# A nanobody against a bacterial DUF1232 domain-containing protein

Target, a DUF1232 domain-containing protein: MFMIFGFKRRKHPLPKFPPAIAPMFRQLCEALPEENIDEYKKEVEAALAAVREEAANNDRINLPLAEKLAERCMHLLSIYPELSEDKRALAIGAIRYFVVEEDPMSESKFAAGFDDDVKVMNHVLEELGLEDQYIELY

Starting nanobody, numbered sequentially along the chain: EVQLVESGGGLVQPGGSLRLSCVGSGRTISNYIVGWYRQAPGQEPEFLARISYGGRTKYADSVKGRFTISRDLAKSTVYLQMDYLKPEDTAVYYCNAWVSKLPVNAWGQGTQVTVSS

The predicted pose of the binder on its target:
Amino acid sequence: MFMIFGFKRRKHPLPKFPPAIAPMFRQLCEALPEENIDEYKKEVEAALAAVREEAANNDRINLPLAEKLAERCMHLLSIYPELSEDKRALAIGAIRYFVVEEDPMSESKFAAGFDDDVKVMNHVLEELGLEDQYIELY
Amino acid sequence: EVQLVESGGGLVQPGGSLRLSCVGSGRTISNYIVGWYRQAPGQEPEFLARISYGGRTKYADSVKGRFTISRDLAKSTVYLQMDYLKPEDTAVYYCNAWVSKLPVNAWGQGTQVTVSS
Repeated sequence: MFMIFGFKRRKHPLPKFPPAIAPMFRQLCEALPEENIDEYKKEVEAALAAVREEAANNDRINLPLAEKLAERCMHLLSIYPELSEDKRALAIGAIRYFVVEEDPMSESKFAAGFDDDVKVMNHVLEELGLEDQYIELY
Repeated sequence: EVQLVESGGGLVQPGGSLRLSCVGSGRTISNYIVGWYRQAPGQEPEFLARISYGGRTKYADSVKGRFTISRDLAKSTVYLQMDYLKPEDTAVYYCNAWVSKLPVNAWGQGTQVTVSS
């Protein structure tokens, strides 16, 4: 209620961040030196290429959602030099969550699809003040 | 569909080396996470190494320092270099290709590695 010319923005309500994935997300968060992020550009591009190839033969795959996630990952990478250390850690966490490799033999698989990725990405976008870039879940 | 064919297995003496190959066909193998596993009779499969979409690697503690995963994208091939082999490394070795978060999971037929005097 105190927003008249204070220039202070109240954060928008975050989408529900799944409590079950919060510990894993936190473990993925790591502030990497700027020179170490080029490999993640390749990882994001390769992950999206993999989804595109599979989506050509499977219309249950939500390719538009994966494309939005990859775009946001690339945006985070493009602004990475400007981010503080704690925000770098969050950005890497979201990107790693998108490109993370489950063990196919493990009982602890991610749920199929990208809904949890969107929740993680939107959380990171809010923390970075980029709420206008939220990905709408459907 | 991606099809995977392993090769390079065989009989080797303790302390020796082998390089396994996993050749992908049908689809671009670089679009997959590729891992190596092994299974001895009556045992659960054991993870050994994986290489991510962008080339980052991970190793099981049991083989770290002795095994190296690598790839040659032009040949659509992932390798497992195995050095200082021990009798305990005797198993069928499998490569696996998958795409995270999608129902895509392909296995090769396996290649036998036997480490014996």

All structures and outcomes here come from computer prediction, and real binding may differ.

1. N31K+S52Y+G54H lowers predicted affinity sharply, and the variant cannot be placed reliably. In the starting design, N31 of CDR1 hydrogen-bonds to target E53, while S52 and the backbone of G54, both in CDR2, bond to target E43. Larger side chains may crowd these close polar contacts.

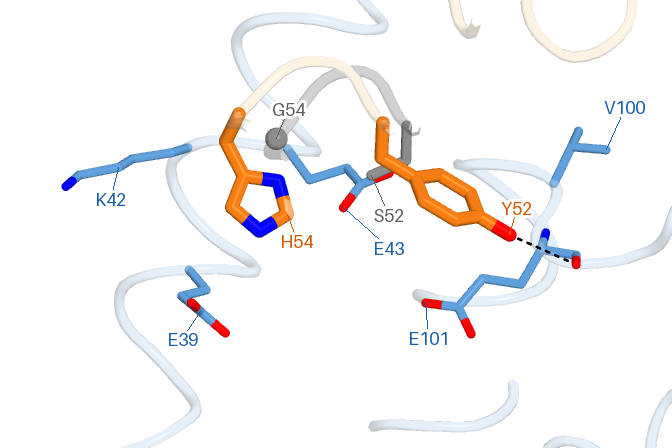
G54H and S52Y near target E39, K42 and E43, with old side chains gray, new ones orange and target residues blue. Each close-up shows one of several predicted models, with close polar atoms joined by dashes; only those that persist from model to model count as bonds in the text.

2. With R27E+R50Y+V99A, predicted affinity falls steeply and the pose is uncertain. The mutations remove salt bridges from R27 to target E53 and E54 and from R50 to target E101, and trim a side chain resting on target A50. A glutamate facing two target glutamates is probably repelled.

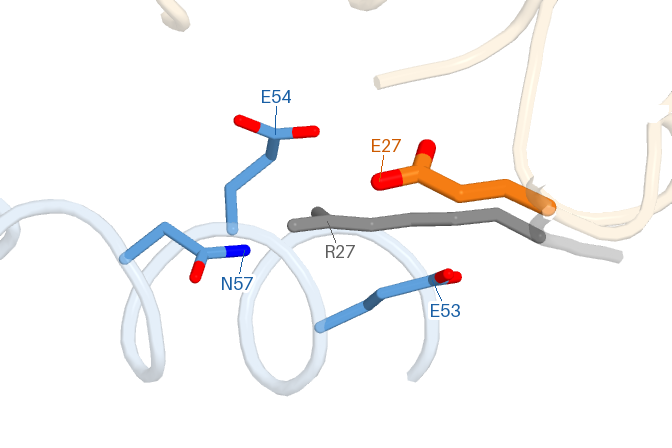
R27E beside target E53, E54 and N57.

3. Predicted affinity falls for W98F+S100R, which yields no dependable complex. Both original CDR3 side chains hydrogen-bond to the target backbone, W98 at E102 and S100 at V100. Phenylalanine cannot make such a bond, and the arginine may compete with the binder's neighboring K101 for an acidic partner.

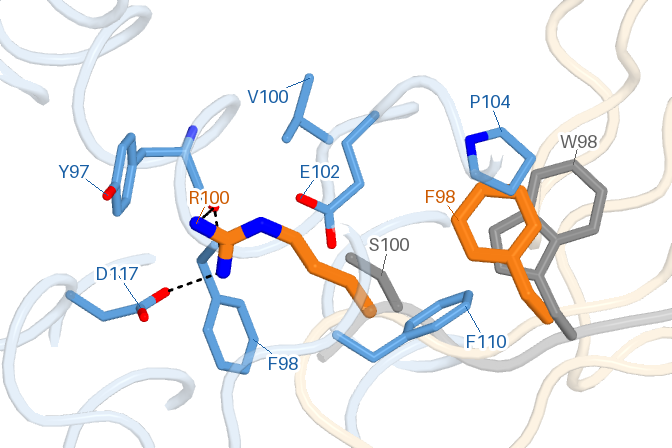
S100R and W98F among target V100, E102, P104 and D117.

4. Y53F+K101S brings a large fall in predicted affinity and an unresolved pose. Y53 lies on target A46 and A47, which phenylalanine could also cover. K101 packs against target F110 and F114, bonds to the backbone of Y97 and pairs with D117. Leaving that aspartate without a positive partner is the likelier cost.

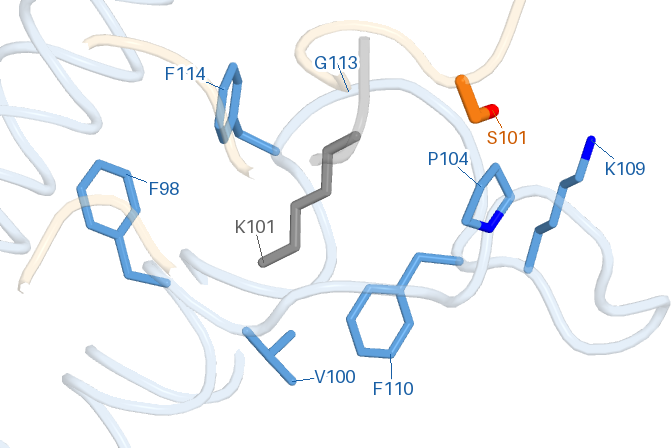
K101S, overlaid on the earlier pose, near target F110, G113 and F114.

5. Under R50K+R56G+V99A, predicted affinity drops and the binding mode becomes unclear. R56 in CDR2 lies along target E39, Y40 and E43, forming a salt bridge with the last. Glycine gives all this up, which may matter more than the charge-preserving exchange opposite target E101 or the trimming of binder V99.

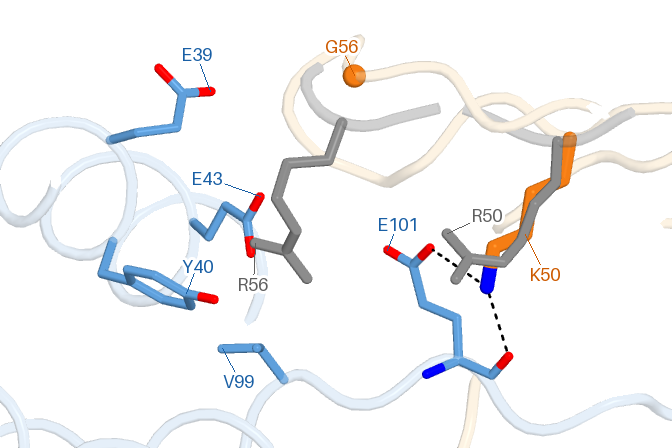
R56G and R50K facing target E39, Y40, E43 and E101.

6. G54A+S100R+K101S raises predicted affinity and becomes the working design. The pose shifts. A54 keeps the backbone bond to target E43 and adds packing on K42 and E43. R100 lies against target V100 and F114 and takes over the salt bridge to D117, while S101 moves to target I61. Binder Y32 and V99 gain packing on target E54, although the framework loses some contact with target P104 and M105. S100R and K101S each appeared in a poorer variant without the other, suggesting that together they relocate a single useful charge; the share due to A54 is unknown.

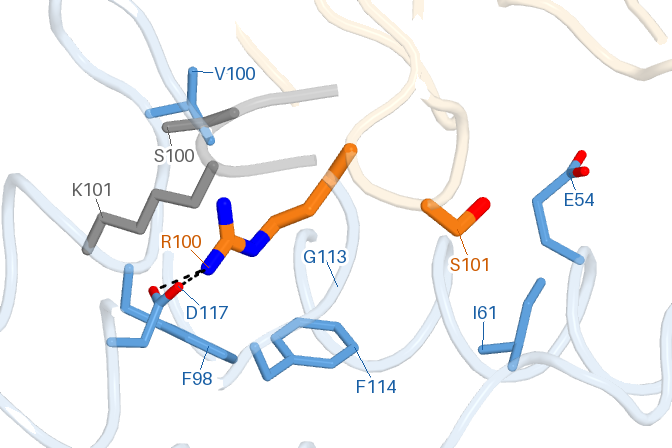
K101S and S100R near target I61, V100, F114 and D117, with the old binder overlaid on the new pose.

7. G55A+R100L+S101D sends predicted affinity far below that of the working design, with no trustworthy pose. G55 only grazes target E43. Leucine cannot replace the salt bridge from R100 to target D117, and aspartate puts a negative charge where S101 meets the nonpolar target I61. Both plausibly contribute.

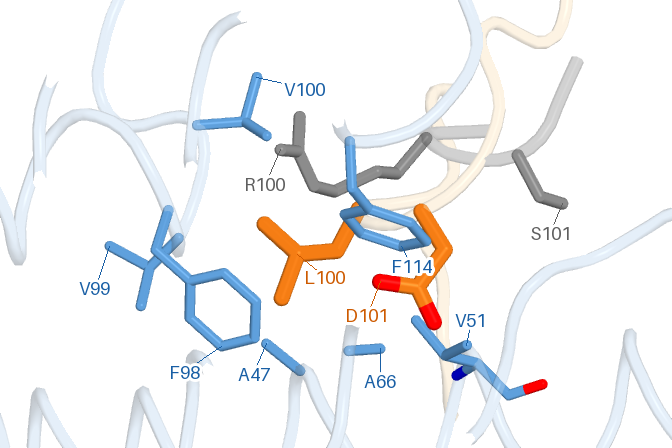
R100L and S101D, overlaid on the earlier pose, near target F98, V100 and F114.

8. For I33A+Y53F+R100Y, predicted affinity again falls heavily, and placement is unreliable. Alanine shortens the CDR1 side chain that packs on target V100, and Y53 loses its hydroxyl. Tyrosine at 100 might suit target F114, but it offers D117 no countercharge.

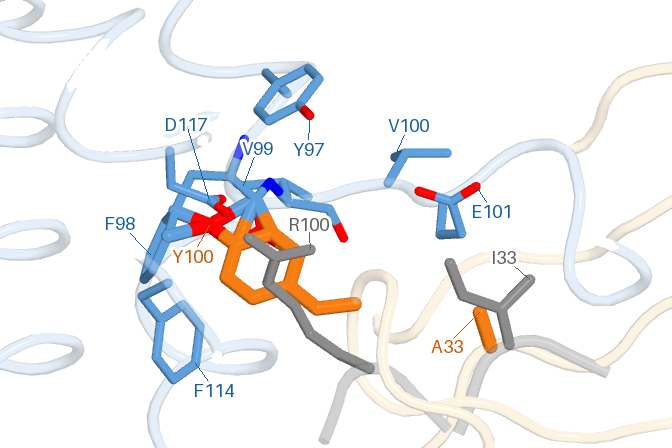
R100Y and I33A around target V100, F114 and D117.

9. A54G+R56K+R100W causes a steep fall in predicted affinity and leaves the pose in doubt. Glycine surrenders the methyl group next to target K42 and E43, and lysine may not span target E43 and E101 as R56 does. This is another poor variant with no CDR3 cation for target D117.

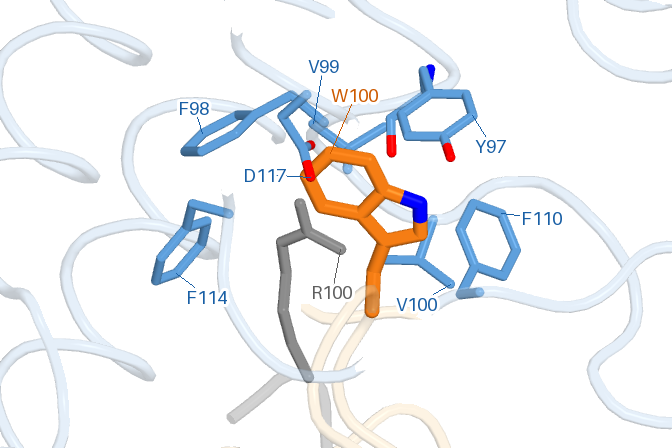
R100W, overlaid on the earlier pose, near target F110, F114 and D117.

10. Predicted affinity drops greatly with Y32F+R50V+L102P, and no clear complex emerges. The variant removes the groups through which Y32 bonds to target E54 and R50 to the backbone of target E101. L102 makes no lasting contact in the working design, but proline could distort CDR3.

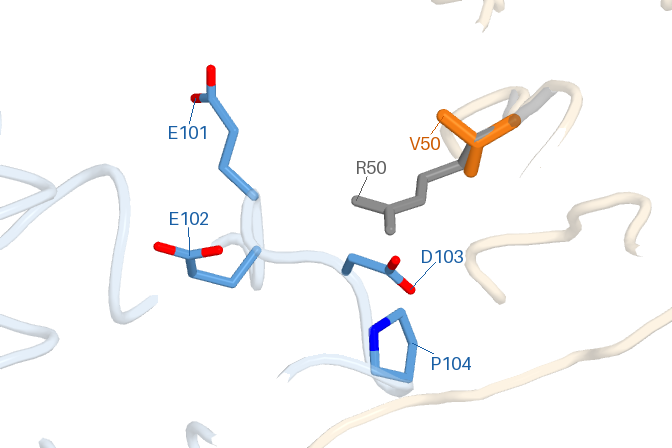
R50V, overlaid on the earlier pose, beside target E101, E102 and D103.

11. I33V+W98F gives a large rise in predicted affinity, and both mutations are carried forward. V33 touches target V100 more lightly than isoleucine does, and F98 keeps V100 while losing P104. Elsewhere, binder Y53 reaches target V100, framework P45 regains target M105, and the backbone of S101 bonds to target E54. Two slightly smaller side chains may let the surfaces settle together, though their effects cannot be separated. The earlier fall with W98F suggests that its value depends on its neighbors.

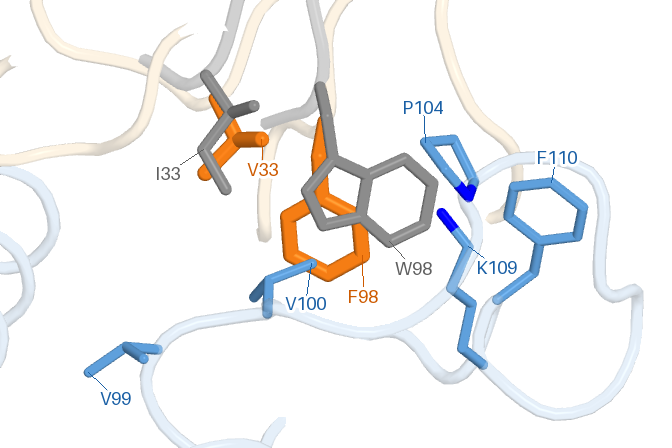
W98F and I33V around target V99, V100 and P104.

12. With Y53F+V99N, predicted affinity falls far, and the nanobody finds no convincing position. Y53 covers target A46, A47, A50, V99 and V100, a nonpolar patch that should also accept phenylalanine, and binder V99 only brushes target E54. These contacts do not explain the loss.

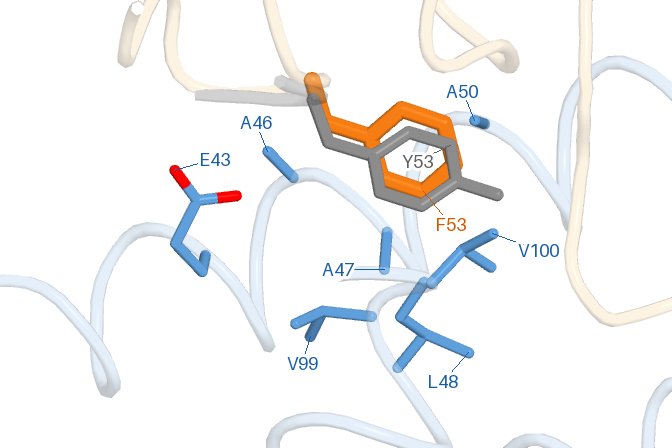
Y53F, overlaid on the earlier pose, against target A46, A47, A50, V99 and V100.

13. V34M+Y53F+N96K lowers predicted affinity markedly. F53 retains the tyrosine's contacts, and position 34 stays off the interface. K96 in CDR3 gains a bond to the backbone of target P104 and a salt bridge to E107, but R100 loses bonds to the target backbone at F98 and G113, and S101 its backbone bond to E54. The new salt bridge may come at the expense of the loop's fit.

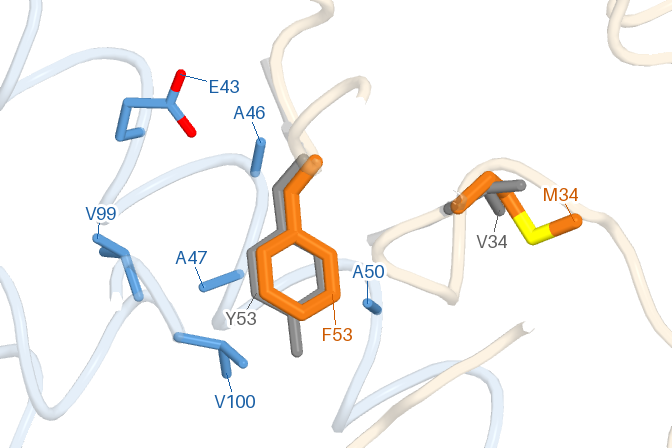
Y53F and V34M, with target A46, A47, A50, V99 and V100.

14. V34M+Y53F+V99N also produces a large fall in predicted affinity, without a settled pose. Adding methionine at 34, a position with no stable target contact, does not rescue the pair from variant 12. The contacts again offer no explanation.

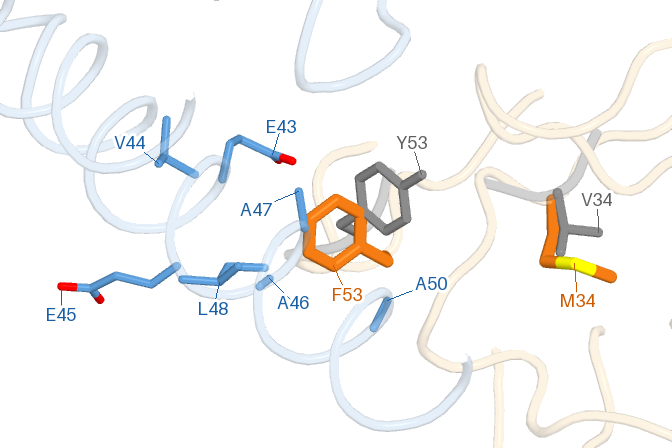
Y53F and V34M, overlaid on the earlier pose, with target E43, A46, A47 and A50.

15. Predicted affinity declines with R50M+V99N+S101K, and the pose moves. M50 loses the arginine's contact with target E101, and N99 just reaches target A50. K101 leaves the serine's site at target E54 and I61 for Y97, F98, F114 and D117. Meanwhile, R56 loses its salt bridge to target E43, and Y32 and Y53 slip off target A50. As in variant 3, adjacent cations at 100 and 101 may compete for one site.

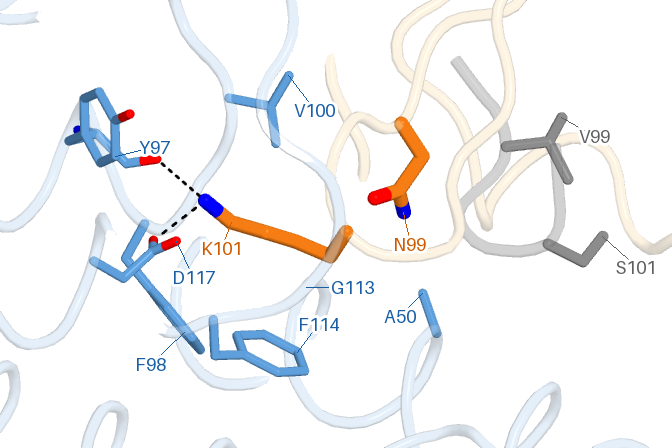
S101K and V99N near target A50, F114 and D117, with the old binder overlaid on the new pose.

16. Y53F+V99N+P103G raises predicted affinity and is adopted as the working design. F53 covers the same nonpolar patch as tyrosine, N99 lightly touches target A50 and V100, and G103, like the proline, skims target A112. Binder T28 gains a hydrogen bond to target E53, N31 replaces Y32 on target A50, and F98 reaches target E102, while R50 loses target E101 and R100 one bond to the target backbone. Only P103G distinguishes this variant from variant 12, so it accounts for the reversal in this background. With so little direct contact, glycine probably acts by freeing the CDR3 backbone.

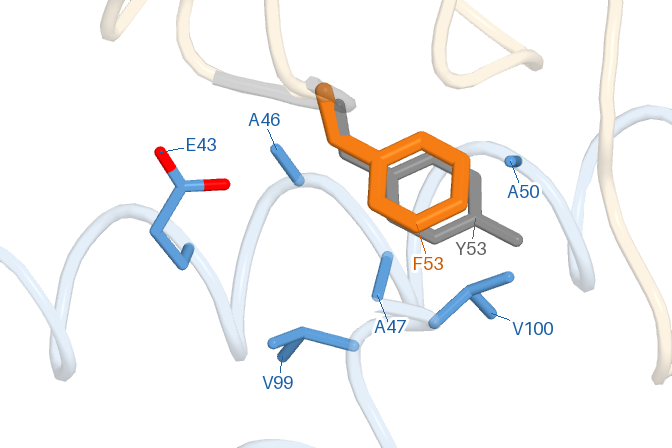
Y53F against target A46, A47, A50, V99 and V100.

17. T28I+R56D cuts predicted affinity sharply, leaving no reliable pose. Isoleucine cannot keep the hydrogen bond from T28 to target E53. R56 forms salt bridges with target E39, E43 and E101, so aspartate in its place probably turns attraction into repulsion.

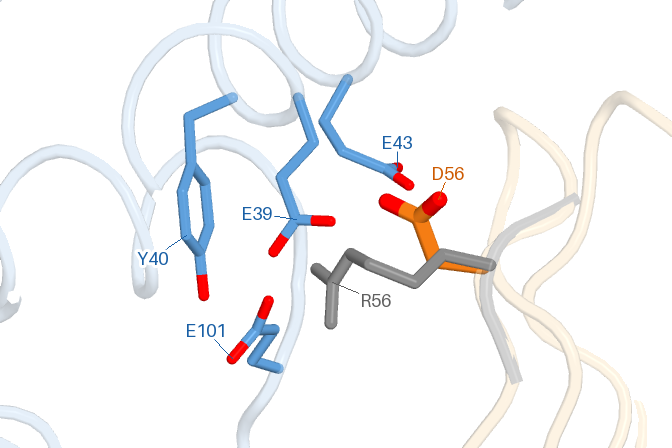
R56D, overlaid on the earlier pose, facing target E39, E43 and E101.

The best design is variant 16, with a confidently modelled interface and predicted affinity far above the start. It carries I33V+Y53F+G54A+W98F+V99N+S100R+K101S+P103G.

Final nanobody: EVQLVESGGGLVQPGGSLRLSCVGSGRTISNYVVGWYRQAPGQEPEFLARISFAGRTKYADSVKGRFTISRDLAKSTVYLQMDYLKPEDTAVYYCNAFNRSLGVNAWGQGTQVTVSS

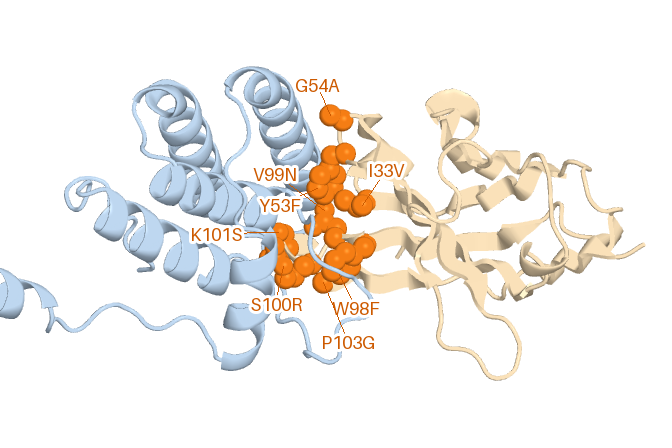
The final complex, with the target pale blue, the binder pale orange and side chains that differ from the start as orange spheres.

The predictions favor a binder that meets this target's acidic residues with positive charges and hydrogen-bond donors. Arginine at 56 serves target E39, E43 and E101. A single cation at 100 or 101 serves target D117, best as R100 followed by serine. R27, T28 and N31 address target E53 and E54, while the small S52 and A54 fit against target E43.

The nonpolar patches favor an aromatic ring at 53 over target A46, A47, A50, V99 and V100, and moderately sized V33 and F98 around target V100. Binder L102 rests on target V51, and framework Y37, P45 and W107 cover target M105. With F53 and N99 present, glycine is preferred to proline at 103.

The changes to avoid, judged from combined mutations, are acidic residues at 27, 56 or 101, replacement of R50 or R56, bulky residues at 52 and 54, and either no cation or two at positions 100 and 101.